Scientist: The target is a bacterial cyclophilin-like domain-containing protein, possibly just one domain of it: MKIQLSAGQTVLTATLLDNPTSRDFMALLPLTLTLKDYARTEKISDPPRKLSTEGAPPGSNASAGDITLYAPWGNLAIFYKDFGYASGLIPLGRIDSGVDMLAHLEGDVTFERIED

The starting binder is a nanobody: EVQLVESGGGLVQPGGSLTLSCAASGFTVSSNPMAWYRQAPGKKRELVAGIRTDGGTKYADSVKGRFTISRDNAKNSVYLQMNSLRAEDTAVYYCAADVITYGDSGTITRYWGQGTLVTVSS

Predicted complex (target, then binder):
């Protein structure tokens, strides 16, 4: 499952996993979210509604490029630096390329499907 | 060892107020995200209010304008001020912490208190 993240002239693509949470996120697209920097490791935003946590692992590791949902707070977290294990972190997918540009994105980002 | 101890629950009439307290030990509340959750009978535990390390707050839609989360770093405690209470606020309220530990890489472990019962009834 492929998506596009766009902000002004910056365009990134990502590949989503196939799980209940990622399917819920896909169902919201097209979606514009305001990204904020958190802890200089990730960009966060609140989805417009809660995403399913069905079948989610108790936690997961995060690496630069990972797109995740932090279930305890219900926010998306898109990592641009490596982080270790986080209880409640659900993997959704990964940025295909251009993770370095993600650190500089602030404000509104539009998420869209770009499947074939 | 990490402990969270809630207090302040009780019976209150609709429209009343209560303040819940959560005393933390084994970590500092200023360095770790803190939250209040609640669980009503037959319902899943839900986030009520959270406070991040930078002081940013988040509230469930059902409590916005009525509940306020705060922390006292000197007392290593977190509070939930609940105003204009309604019958649907009846639940066991839990304090939770996302405790960050550092080794070879960062790790977040979630801890829970034992819960404190709030009953809103005439």
């Amino acid at each position: 499952m492929k998506i596009q993240l766009s902000a002004g002239q910056t365009v990134l693509t990502a590949t989503l996993l196939d799980n209940p949470t990622s399917r819920d996120f896909m169902a919201l697209l097209p979606l514009t979210l305001t990204l904020k920097d958190y802890a200089r490791t990730e960009k966060i935003s609140d989805p417009p509604r809660k995403l399913s946590t069905e079948g989610a692992p108790p936690g997961s590791n995060a690496s630069a490029g990972d797109i995740t949902l932090y279930a305890p707070w219900g926010n998306l977290a898109i990592f641009y630096k490596d982080f270790g294990y986080a209880s409640g972190l659900i993997p959704l997918g990964r940025i295909d390329s251009g993770v370095d540009m993600l650190a500089h994105l602030e404000g509104d980002v539009t998420f869209e499907r770009i499947e074939d | 060892e990490v402990q969270l101890v809630e207090s302040g629950g009780g019976l209150v009439q609709p429209g009343g107020s209560l303040t819940l307290s959560c005393a933390a030990s084994g970590f500092t509340v200023s360095s770790n995200p803190m939250a209040w959750y609640r669980q009503a009978p037959g319902k899943k535990r839900e986030l009520v209010a959270g406070i991040r390390t930078d002081g940013g707050t988040k509230y469930a839609d059902s409590v916005k304008g009525r509940f306020t989360i705060s922390r006292d770093n000197a007392k290593n405690s977190v509070y939930l001020q609940m105003n204009s209470l309604r019958a649907e606020d009846t639940a066991v309220y839990y304090c939770a912490a996302d405790v960050i530990t550092y080794g070879d890489s960062g790790t977040i472990t979630r801890y829970w208190g034992q819960g404190t019962l709030v009953t809103v009834s005439s």

What is the site like?

Colleague: It spans target strand residues K36, Y38, I44, Y70, G74 and F83 through S87, plus loop residues D46, P72 and W73, so it is rich in aromatic rings. Numbering is sequential along each chain, with no antibody scheme. Every structure and outcome here is a prediction, with no experimental measurement behind it.

Scientist: What does the first step, R52F in the binder's CDR2, do?

Colleague: Predicted affinity falls. An aromatic ring replaces a flexible, positive side chain, but neither design has a reliable placement on the target, so contacts cannot explain why.

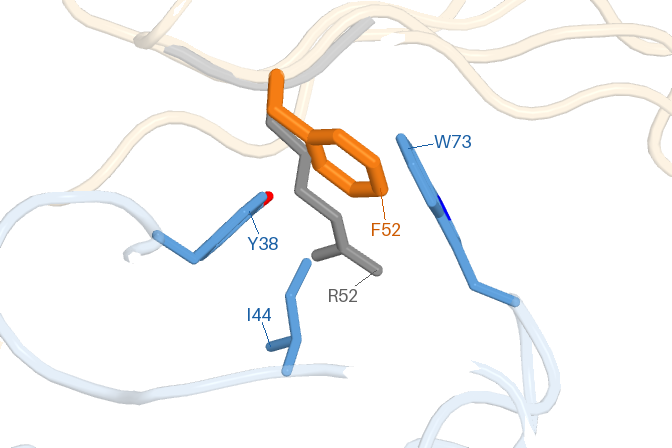
R52F near target Y38, I44 and W73, with the old binder overlaid on the new pose (old side chain gray, new orange, target residues blue). The close-ups each come from a single predicted structure, whose polar contacts are dashed; the text goes by what most predictions agree on, which may be fewer bonds.

Scientist: And G106L, in CDR3?

Colleague: It is expected to reduce affinity. Leucine adds bulk and restricts the backbone, but the binding mode remains uncertain.

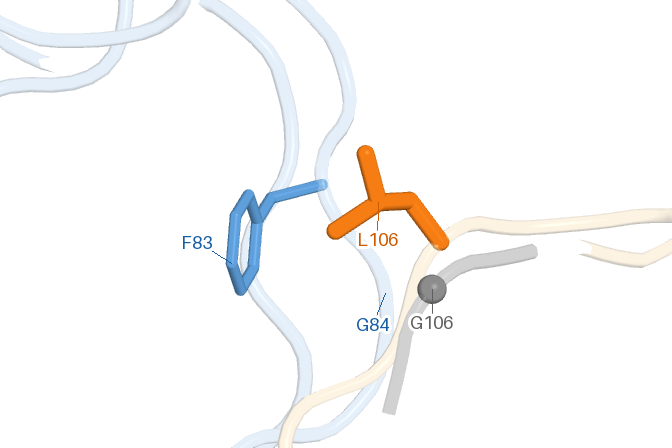
G106L beside target F83 and G84.

Scientist: How about R110Y, further along that loop?

Colleague: That mutation is predicted to be harmful. It trades a charge for a broad ring, again with no dependable model of the complex to interpret.

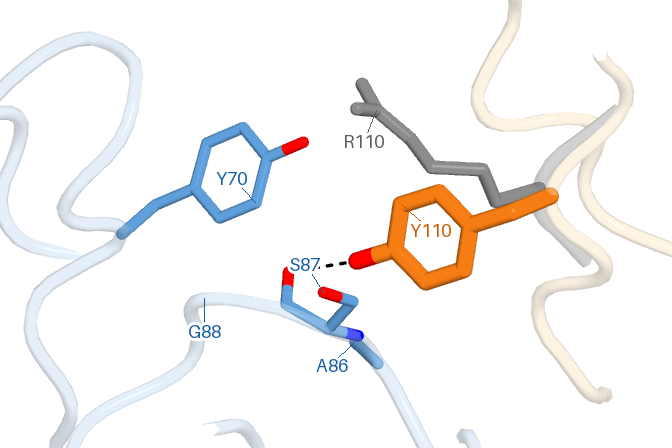
R110Y near target Y70, A86, S87 and G88, with the old binder overlaid on the new pose.

Scientist: What happens with D98S, also in CDR3?

Colleague: Predicted affinity decreases. Serine is shorter and lacks the carboxylate, though no specific contact can be trusted in either design.

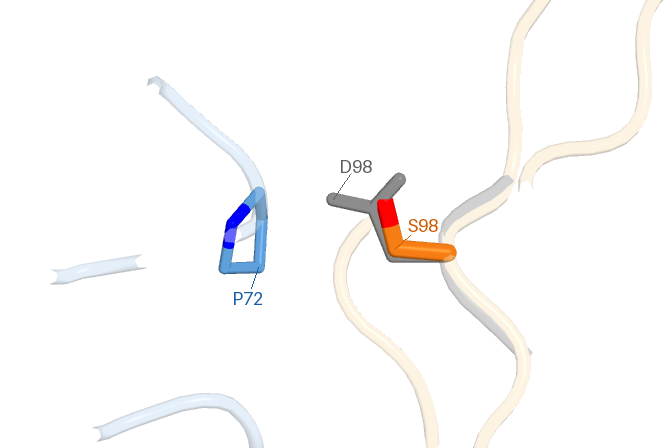
D98S near target P72, with the old binder overlaid on the new pose.

Scientist: And T53M in CDR2?

Colleague: Predicted affinity is about the same. The longer, more hydrophobic side chain leaves the placement unresolved, and the starting design remains the parent sequence.

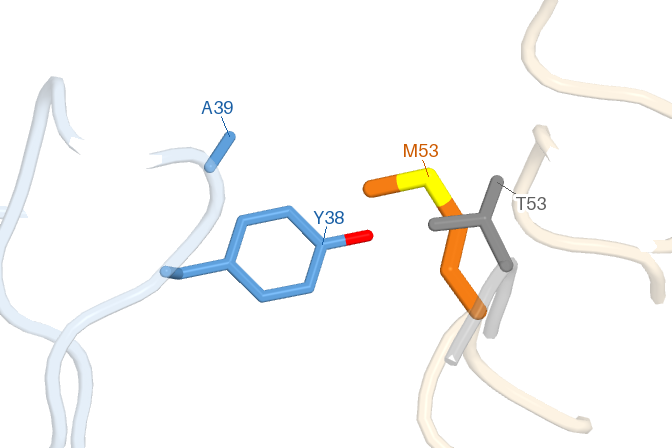
T53M near target Y38 and A39.

Scientist: What does G106N do?

Colleague: It is expected to enhance affinity, and it enters the parent sequence. The nanobody now has a well-defined placement: N106 rests against target F83, and its backbone hydrogen-bonds to the backbone of target F83 and Y85. Glycine and leucine have those backbone groups too, so the difference may be conformational. Asparagine is less floppy than glycine, yet readily adopts turn geometries that leucine disfavors.

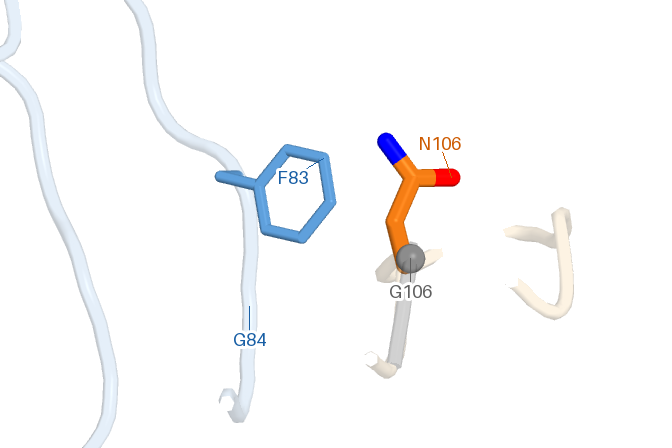
G106N beside target F83 and G84.

Scientist: On that background, how does D98Y fare?

Colleague: Predicted affinity falls. Binder D98 lies against target Y70 and hydrogen-bonds to Y70 and W73, whereas the variant cannot be placed reliably. A compact carboxylate suits the hydroxyl and indole donors of those residues, and tyrosine probably cannot reproduce its geometry.

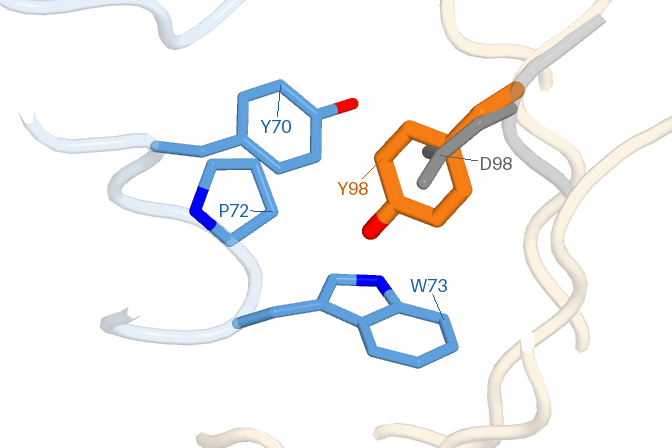
D98Y with target Y70, P72 and W73.

Scientist: What about T109V in CDR3?

Colleague: It is predicted to be severely damaging. T109 only grazes target S87, yet replacing its hydroxyl with a methyl leaves the complex without a convincing arrangement. That faint contact does not explain so large a loss.

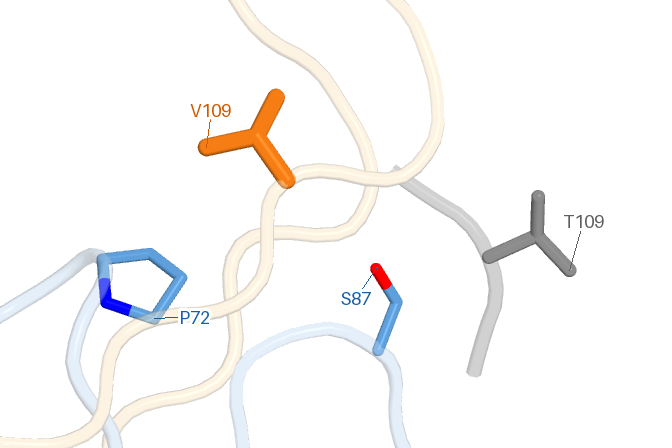
T109V near target P72 and S87, with the variant overlaid on the earlier design's pose.

Scientist: And R110I, next door?

Colleague: Predicted affinity rises sharply, and the mutation is carried forward. Arginine lay against target P72; isoleucine contacts both P72 and S87, and the backbone of binder I108 gains a hydrogen bond to target S87. A compact, branched hydrophobe probably lets this stretch settle closer. Tyrosine was unfavorable here, albeit in the starting design, which suggests that shape matters beyond removing the charge.

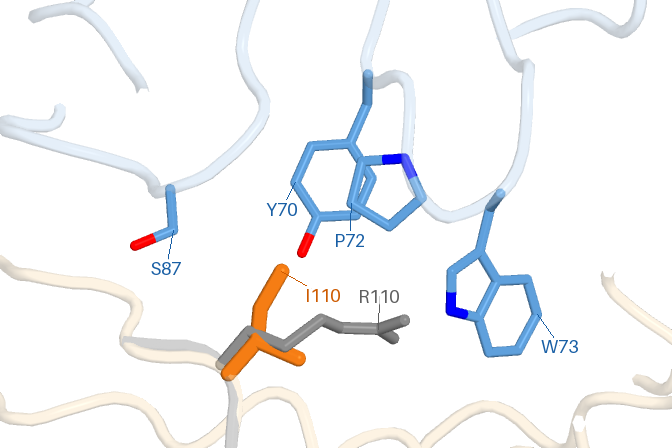
R110I among target Y70, P72, W73 and S87.

Scientist: What comes of D54I in CDR2?

Colleague: It is expected to reduce affinity. D54 forms a salt bridge with target K36, while isoleucine merely brushes target Y38. That little hydrophobic contact apparently cannot repay the lost charge pair.

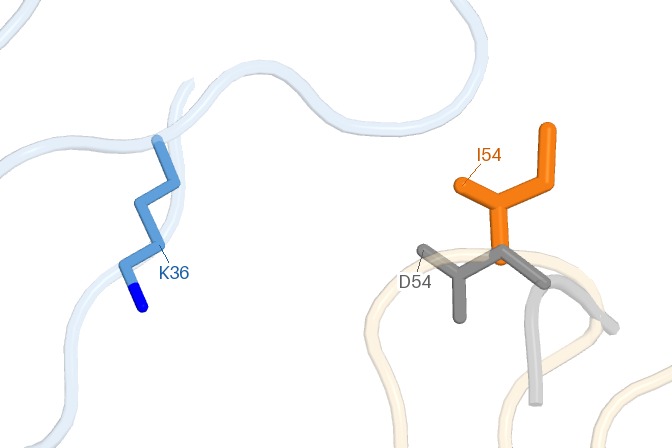
D54I beside target K36.

Scientist: How does A35L in CDR1 compare?

Colleague: Predicted affinity falls steeply. A35 makes light contact with target W73, and with leucine the binding mode becomes uncertain. There is probably too little room for the larger side chain: a light contact need not mean an empty pocket.

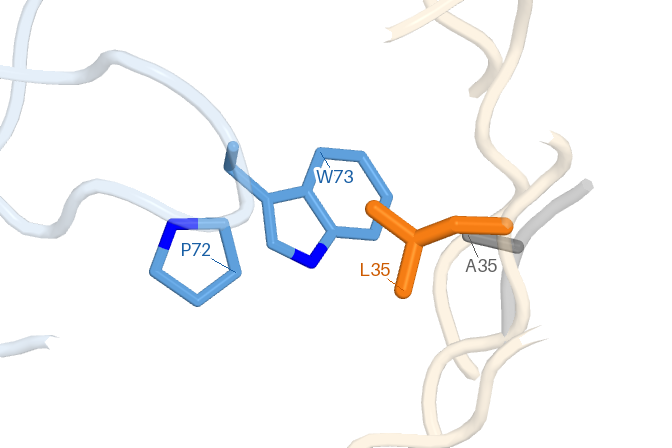
A35L near target P72 and W73.

Scientist: And S105L in CDR3?

Colleague: That step is predicted to be very harmful. Serine only skims target F83 and G84, while leucine presses against D82 and G84, and its neighbors rearrange. Binder N106 exchanges its backbone pairing with target F83 and Y85 for pairing with G84, binder T107 also meets G84, and binder R52 loses contact with target Y38. The new packing seems to pull the loop out of its favored alignment with the target strand.

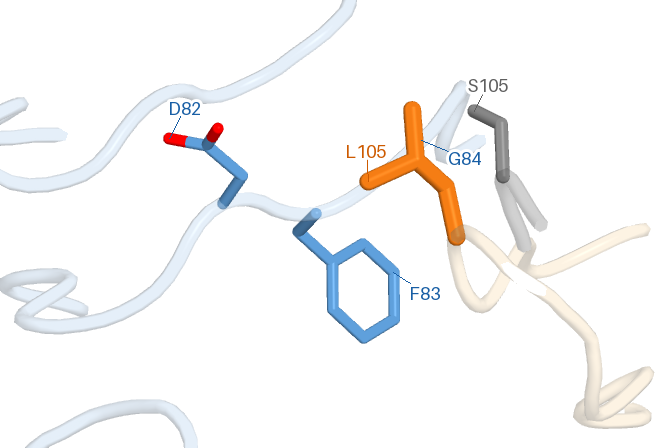
S105L with target D82, F83 and G84.

Scientist: What about I108L, in the same loop?

Colleague: Predicted affinity increases, so L108 joins the parent sequence. It keeps isoleucine's packing against target F83 and A86 and the backbone hydrogen bonds with Y85 and S87, and it also reaches target Y70. Moving the branch one carbon outward plausibly fills the space between the rings without disturbing the backbone.

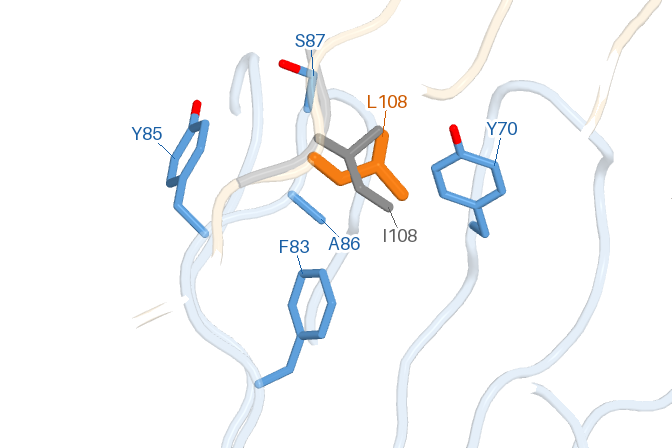
I108L among target Y70, F83, Y85, A86 and S87.

Scientist: What does D98P do?

Colleague: It is expected to reduce affinity greatly. Proline still touches target Y70, but the hydrogen bonds to Y70 and W73 disappear. Elsewhere, binder P33 gains contact with target Y38, binder R52 leaves target I44 and forms a salt bridge with D46, and binder N106 loses a hydrogen bond to the target F83 backbone. With serine and tyrosine also unfavorable, the carboxylate looks important, though proline may distort the loop as well.

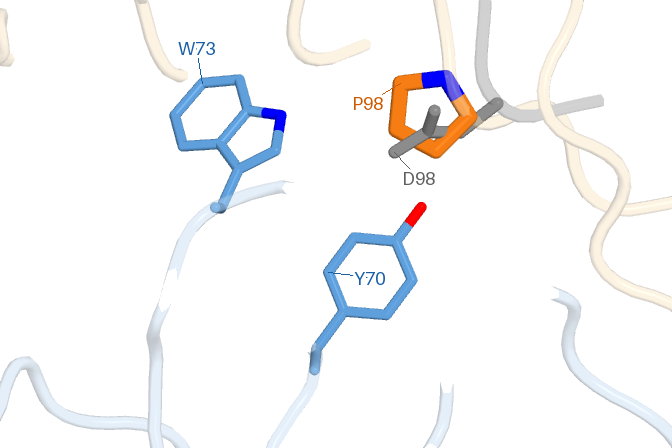
D98P beside target Y70 and W73.

Scientist: And T107Y in CDR3?

Colleague: It is predicted to be tolerated, with no clear gain, so threonine stays. Tyrosine lies against target Y85, which threonine hardly reaches. The added contact may be too exposed to contribute much.

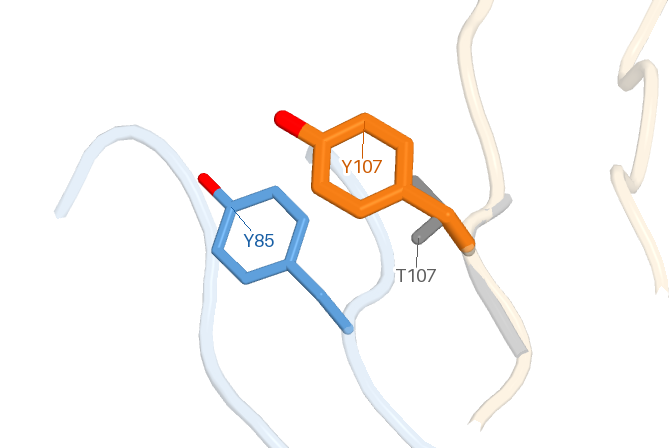
T107Y beside target Y85.

Scientist: How does R52Y fare in CDR2?

Colleague: Predicted affinity is essentially unchanged, and the parent sequence keeps arginine. R52 contacts target Y38, I44 and W73. Tyrosine retains Y38 and W73 but loses I44, while binder framework residue Y37 gains packing against target P72, so the changes may offset one another. Phenylalanine was unfavorable in a different background, so the comparison does not isolate tyrosine's hydroxyl.

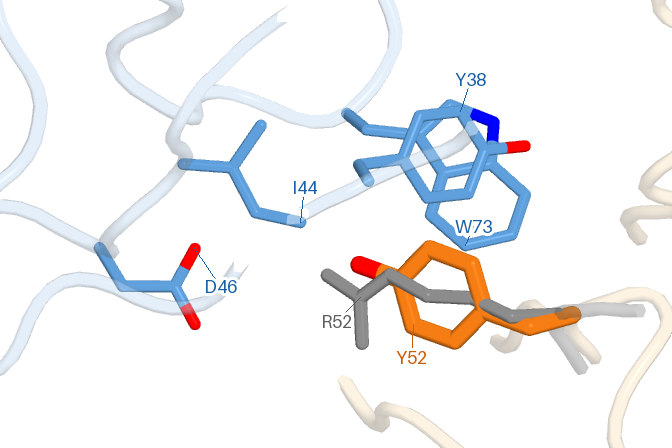
R52Y among target Y38, I44, D46 and W73.

Scientist: Which design ranks highest overall?

Colleague: The one carrying G106N, I108L and R110I. Its predicted affinity is far above that of the start, and its interface is modelled with confidence. Its sequence is: EVQLVESGGGLVQPGGSLTLSCAASGFTVSSNPMAWYRQAPGKKRELVAGIRTDGGTKYADSVKGRFTISRDNAKNSVYLQMNSLRAEDTAVYYCAADVITYGDSNTLTIYWGQGTLVTVSS

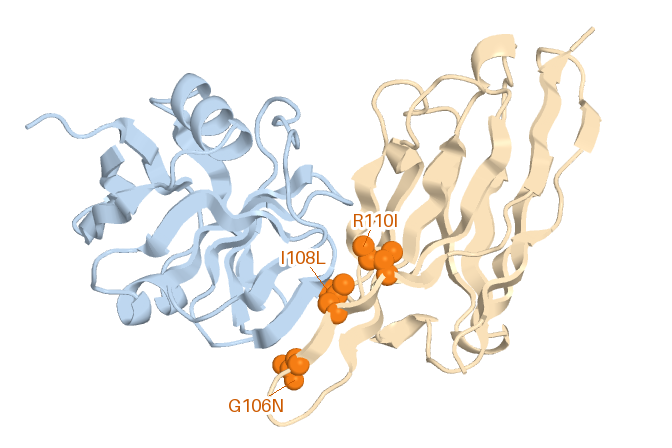
The whole final complex, with the target pale blue, the binder pale orange and side chains that differ from the start as orange spheres.

Scientist: So what does this target want from a binder?

Colleague: The predictions favor a CDR3 whose backbone pairs with target F83, Y85 and S87 through binder positions 106 and 108. They prefer asparagine at 106, leucine at 108 against target Y70, F83 and A86, and isoleucine at 110 against target P72 and S87. Aspartate at 98 supplies hydrogen bonds to target Y70 and W73.

Outside CDR3, they favor a small residue at 35 beside target W73 and an acidic one at 54 facing target K36. Arginine or tyrosine at 52 can cover target Y38 and W73. The final model also has binder P33 and K58 against target W73, K58 in a salt bridge with target D46, binder Y37 hydrogen-bonded to the target P72 backbone, and binder I100 against target F83, although no mutation tests those positions.

The predictions argue against bulk at 35 or 105, removing the carboxylate at 54 or 98, and valine in place of T109. Hydrophobic side chains appear to help where they fit while preserving the backbone pairing and polar contacts.